The starting design was a 77-residue minibinder, a long arginine-rich loop followed by three helices, directed at a lysozyme from Pseudoalteromonas rubra.

Target sequence: MNQAGESVREIYRSFGVYTSSDKVVDFIKGWEGFKASPYKVLNSDGEPTGKWTVGYGHEISNEEYLSGSYNNITEERAMGLLMSDIAAAEVRVNRFISINGGTTLNQNQYDALVSLSMNSGYIERFPNLSSNFSQANHGGVAFEFLDITNGGLSGLVKRRAAEYNMYLNGDYSGRP

Starting design: MSARRSRRSSRGFDEYTPEELEAIKEAFKEFYEELKKNNPESAKAFLEHFKAGANNPDLSPSARRHARWLREKLKAA

A model of the two together, with the target as the first chain:
Amino acid sequence: MNQAGESVREIYRSFGVYTSSDKVVDFIKGWEGFKASPYKVLNSDGEPTGKWTVGYGHEISNEEYLSGSYNNITEERAMGLLMSDIAAAEVRVNRFISINGGTTLNQNQYDALVSLSMNSGYIERFPNLSSNFSQANHGGVAFEFLDITNGGLSGLVKRRAAEYNMYLNGDYSGRP
Amino acid sequence: MSARRSRRSSRGFDEYTPEELEAIKEAFKEFYEELKKNNPESAKAFLEHFKAGANNPDLSPSARRHARWLREKLKAA
């Protein structure tokens, strides 16, 4: 019966699988900001990457950009894209947890990892993050966020600091 | 600007150039000043975490140096 009227995320919560809180959804919205039309993604040197972003940090291909289907999107559509992207980040974080042993996270620790993965992709590629996580050294995990800044890009430094504060203090108030 | 993606591997604190350290310091100070305005109790805890980190034997030596450095730079603010 459950599946009638319940989302996949609600089913996961019923079985004790981690899921993102509404607080981290609002946090990510604040950091990504809303863009109704696509804008170019820049690398750490300030150069275009050939990728585009729209809504709340939703990445689109050049083909999707040229189609015009992402011009002047509503906030409602942007929220749908955001929730899909968060679900993908949850998959990546759950994989990270599985690879590195154990499910010893509280909600704000999980949320911070989801936010990091939204911005950084597959987080197991950060070896010090993986090493500290597998040792349950949560102070070390939080500190590894601070080094994920593409060489000190101001926006990334601030975002990682906010995620650090979420991980250790449960404080979701950090904003750009 | 707020939607930038991080795709590179991380670099440890000891690997930053002086120019990168200056940029990191300025960004942390800006974040901390906004945090103090918007949530002063959280800002106090944030600073205390760097003090705790500087003395935390479970952190790597590099991470302890990083925490100490940040604490020093934010205290001056």

Its helices covered the target from F143 to N169, with binder F28, F31, F46 and F50 supplying aromatic packing. Its loop reached toward target E59, N119 and R125, mostly through polar contacts. Every structure and every effect on binding described here was computed, not measured. Each step mutated the best binder so far, called the parent.

R65E, built on the starting design, was predicted to bind the target far less readily and was dropped. Binder R65, in helix 3, had made no consistent contact, yet the variant could not be placed reliably. The contacts did not explain this, though reversing a charge may have disturbed the binder's own fold.

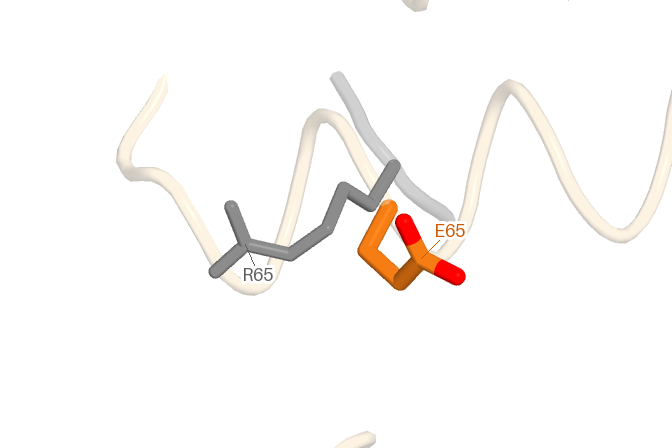
R65E is shown with no target residue close enough to draw; close-ups have the old side chain in gray, the new in orange and target residues in blue. Here and below, any dashes link polar atoms that lie close in one sampled model; some don't hold up in repeat predictions, and the text doesn't count them.

Carrying Y16W+A27P, the binder was greatly impaired in predicted binding, and the parent stayed. Tryptophan rested against target D147 without the tyrosine's hydrogen bond. Proline kept the alanine's contacts with target S154, V157 and K158, but the pose shifted. Either the missing bond or a proline distorting helix 1 could have been responsible.

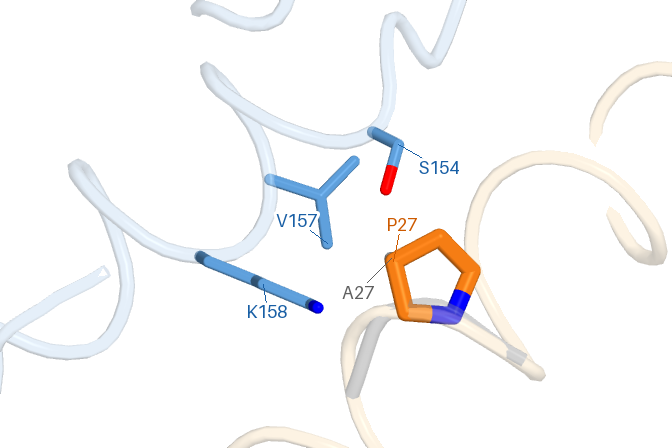
A27P is shown with target S154, V157 and K158.

The H49Q variant was the stronger binder in the model and became the parent. In helix 2, glutamine kept the histidine's packing on target Y164 and L168 and its hydrogen bond to N169, while also packing against N169. A flexible amide may fit this partly polar patch better than a ring. Elsewhere, binder S6 gained hydrogen bonds to target N119 and S120, while binder N39 lost its bond to target D171.

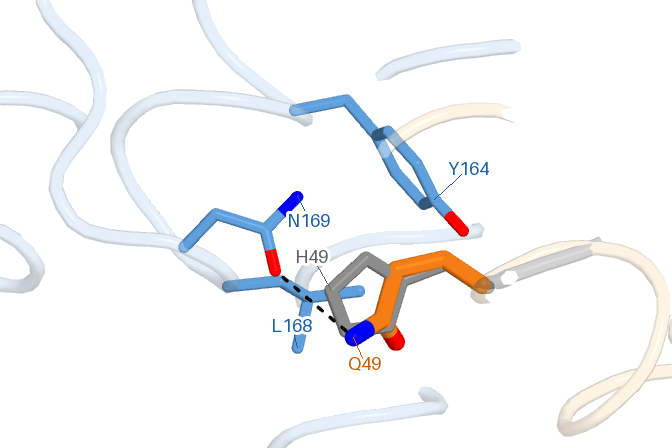
H49Q is shown with target Y164, L168 and N169.

With I24V+F31M, the binder was expected to bind much less readily, so neither was kept. In helix 1, I24 had rested on target G152 and V157, and F31 on target K158, A161, A162 and G174. No dependable pose emerged. Such small target residues probably need bulk to cover them, though the two mutations were not separated.

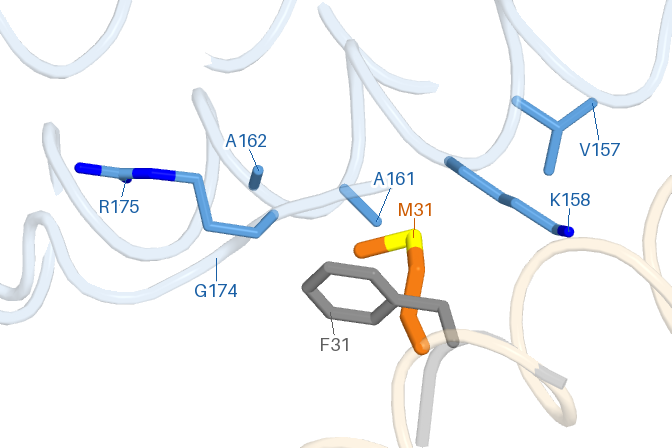
F31M, laid onto the parent's pose, is shown with target K158, A161, A162 and their neighbors.

R5N+F31S sharply impaired predicted binding and was discarded. Binder R5 had formed a salt bridge with target E59 and hydrogen bonds to the target backbone at G57 and M118. Asparagine lacks that charge and reach, and serine offers little in place of the F31 ring. The pose became uncertain, and either loss could have contributed.

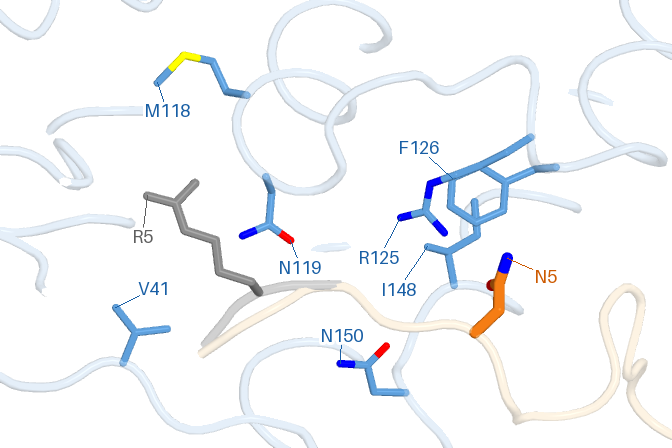
R5N, laid onto the parent's pose, is shown with target M118, N119, R125 and nearby residues.

The E30L variant was modelled as a far weaker binder and was set aside. Binder E30, in helix 1, had both packed against target K158 and formed a salt bridge with it. Leucine cannot pair with a charge, and the variant found no settled pose, suggesting that the salt bridge helped anchor the helix.

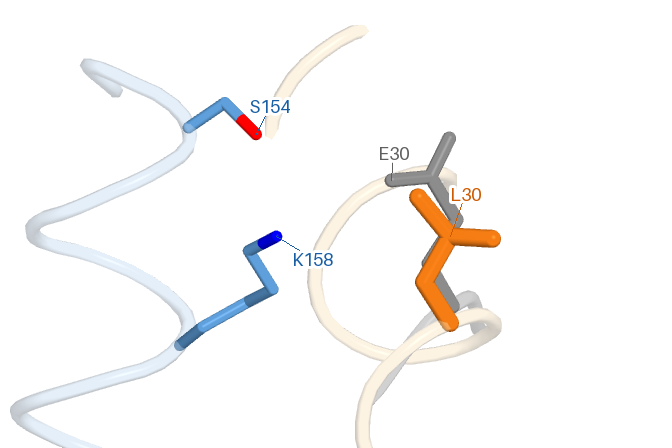
E30L is shown with target S154 and K158.

With Q49Y, computed binding fell steeply, so glutamine stayed. Tyrosine preserved the contacts with target Y164, L168 and N169 and added a hydrogen bond to the L168 backbone. However, binder R5 and S6 lost hydrogen bonds in the distant loop. The larger ring may have nudged the whole binder, a cost that local contacts would hide.

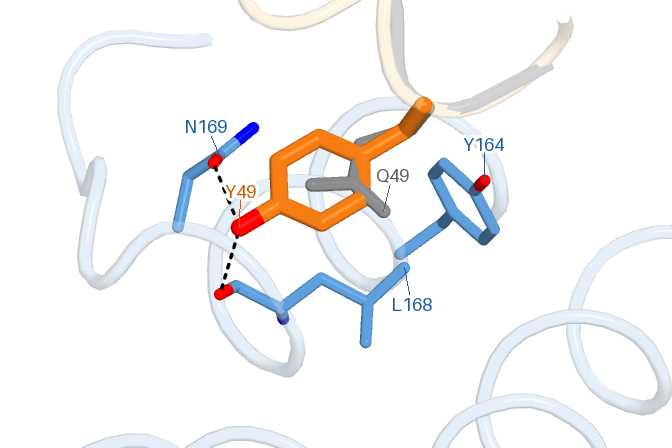
Q49Y is shown with target Y164, L168 and N169.

Carrying M1I+S42D, the binder was predicted to be much worse than the parent and went no further. Binder M1 had only grazed target Y39, whereas S42, in helix 2, had hydrogen-bonded to target N165 and D171. The variant had no reliable placement. Repulsion between the new aspartate and D171 was a plausible cause, but was not tested alone.

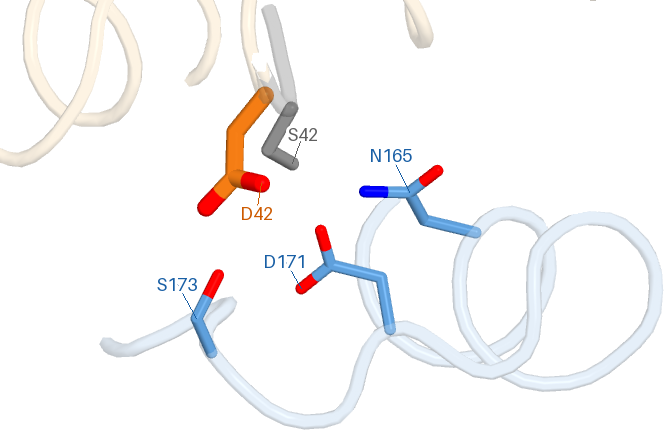
S42D, laid onto the parent's pose, is shown with target N165, D171 and S173.

The R11W variant was much the weaker binder by prediction and was not kept. Binder R11 had only brushed target D147, and tryptophan made no lasting contact. Binder R4 lost its hydrogen bond to target N119, and R5 its links to target G57 and E59, so the bulky ring may have acted by rearranging the loop.

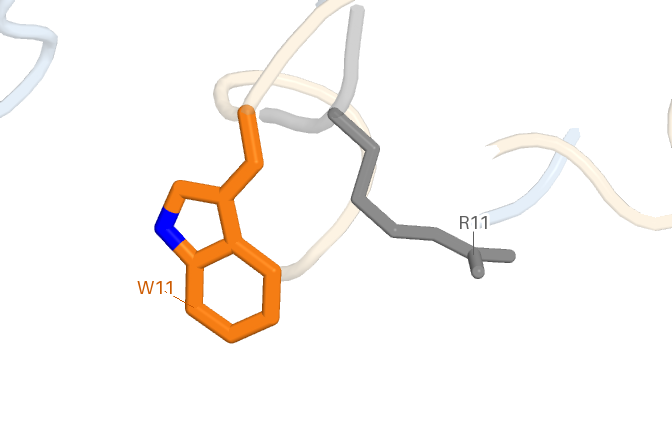
R11W is shown with no target residue close enough to draw.

With S2P, the binder was expected to bind about as before, and the parent stood. Binder S2 had only a marginal contact with target Y39 and proline had no persistent one, so this tip of the loop appeared to contribute little.

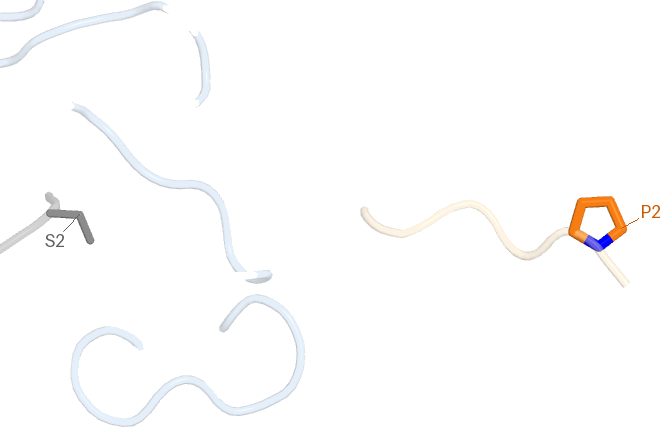
S2P is shown with the parent laid onto the new pose and no target residue close enough to draw.

G12P improved predicted binding and was carried forward. Glycine and proline alike just skimmed target D147, but the surrounding loop changed partners. Binder R8 gained hydrogen bonds to target N119, while R4 and S6 gave up their backbone bonds to it. Proline restricts the backbone where glycine frees it, and may have steadied a useful loop shape.

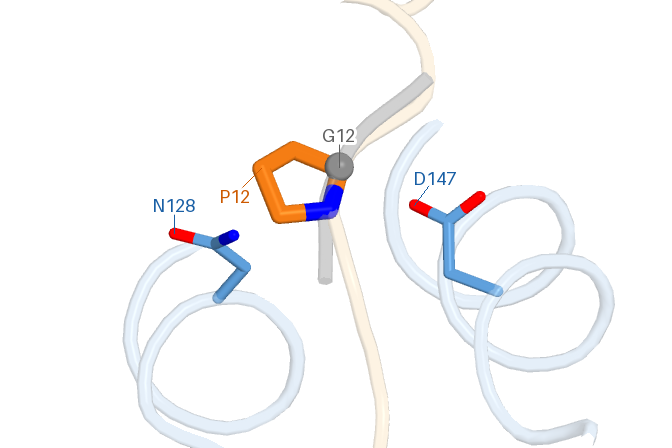
G12P is shown with target N128 and D147.

The R4K+A27R variant was computed to be far weaker and was dropped. Binder R4 had lain against target V41, and A27 against target S154, V157 and K158. The model could not settle on a pose. An arginine at 27 could crowd that close approach and repel K158, although a contribution from R4K could not be excluded.

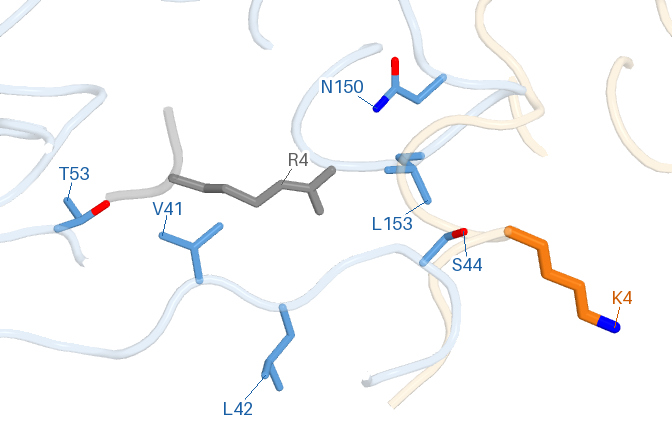
R4K, laid onto the parent's pose, is shown with target V41, L42, S44 and nearby residues.

With R5Y+P12N, the binder was predicted to bind about as readily as the parent, which was retained. Binder R5 had touched target E59 and sat near the like charge of target R92. Tyrosine instead packed among target S120, R125, F126, I148 and their neighbors, while asparagine, like proline, scarcely reached target D147. Binder R8 lost its hold on target N119, so gains and losses may have canceled.

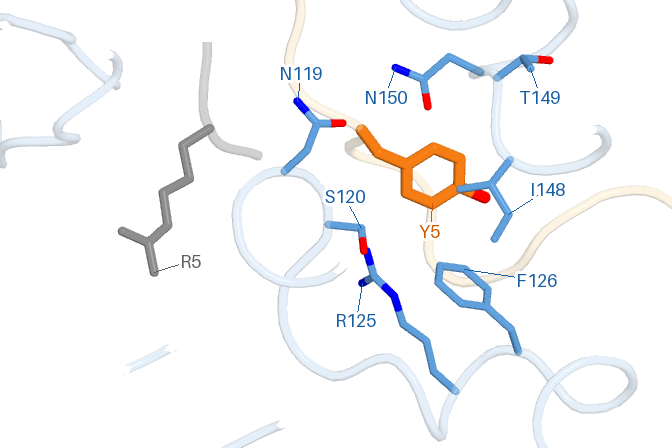
R5Y is shown with target N119, R125, F126, I148 and their neighbors, the parent laid onto the new pose.

Carrying A23K+G53F, the binder was improved in modelled binding and became the parent. Both old residues had hardly reached the target. In helix 1, lysine hydrogen-bonded to the backbone of target G151 and packed on G152. In helix 2, phenylalanine lay against target G139, F143, Y164 and L168, and binder L70 also came onto F143. Covering this hydrophobic patch was a likely benefit, but the gain belonged to the pair.

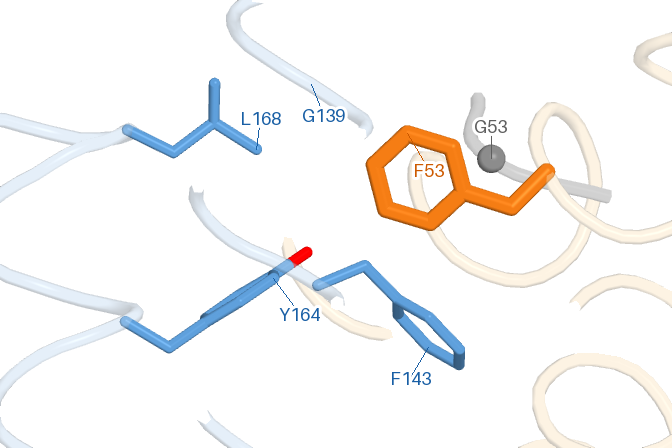
G53F is shown with target G139, F143, Y164 and L168.

The R8D variant was predicted to be neither clearly stronger nor weaker, and was not adopted. Aspartate gave up the arginine's contacts with target N119 and L156 but kept the packing on S120 and the backbone hydrogen bond to R125. It also removed a positive charge near target R160, which may have offset those losses.

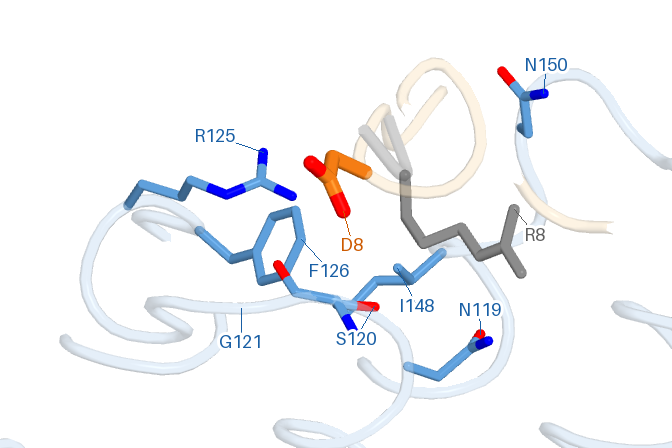
R8D is shown with target N119, S120, R125 and nearby residues.

With S42T, expected binding was about the same, and serine stayed. Binder S42 had hydrogen-bonded to target D171, whereas threonine packed against target N169. That hydrogen bond therefore seemed replaceable.

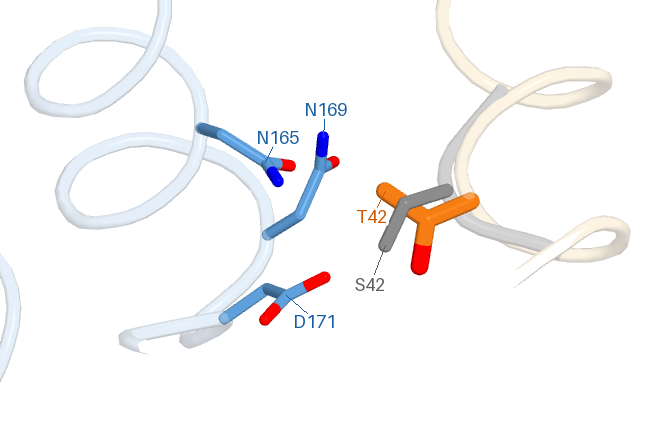
S42T is shown with target N165, N169 and D171.

The best design overall carried G12P+A23K+H49Q+G53F. It was predicted to bind far better than the starting design, with a confidently modelled interface.

Final design: MSARRSRRSSRPFDEYTPEELEKIKEAFKEFYEELKKNNPESAKAFLEQFKAFANNPDLSPSARRHARWLREKLKAA

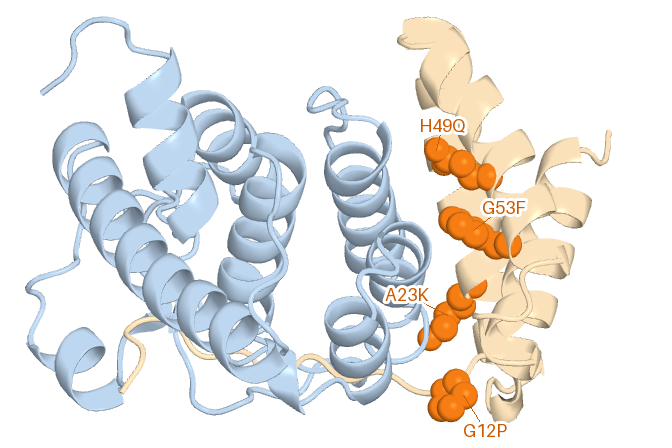
The final complex has the target in pale blue, the binder in pale orange and the side chains that differ from the start as orange spheres.

For this target, the predictions favored broad hydrophobic cover with polar contacts at its edges. Binder F28, F46, F50 and F53 covered the surface formed by target F143, L146, V157, A161, Y164 and L168, with F31 alongside on K158, A161 and A162. Around that core, the model favored an acid at binder position 30 for target K158, glutamine over either ring at 49 for target N169, and a small neutral side chain at 42 near target D171. F53 and K23 were supported only together.

Proline was favored at binder position 12, while the loop tolerated changes at 2 and 8. The predictions argued against E30L, Q49Y, R11W and R65E individually, the latter two despite having little or no direct contact. On the weaker evidence of paired mutations, they also argued against replacing F31, putting proline or arginine at 27, and placing an acid at 42.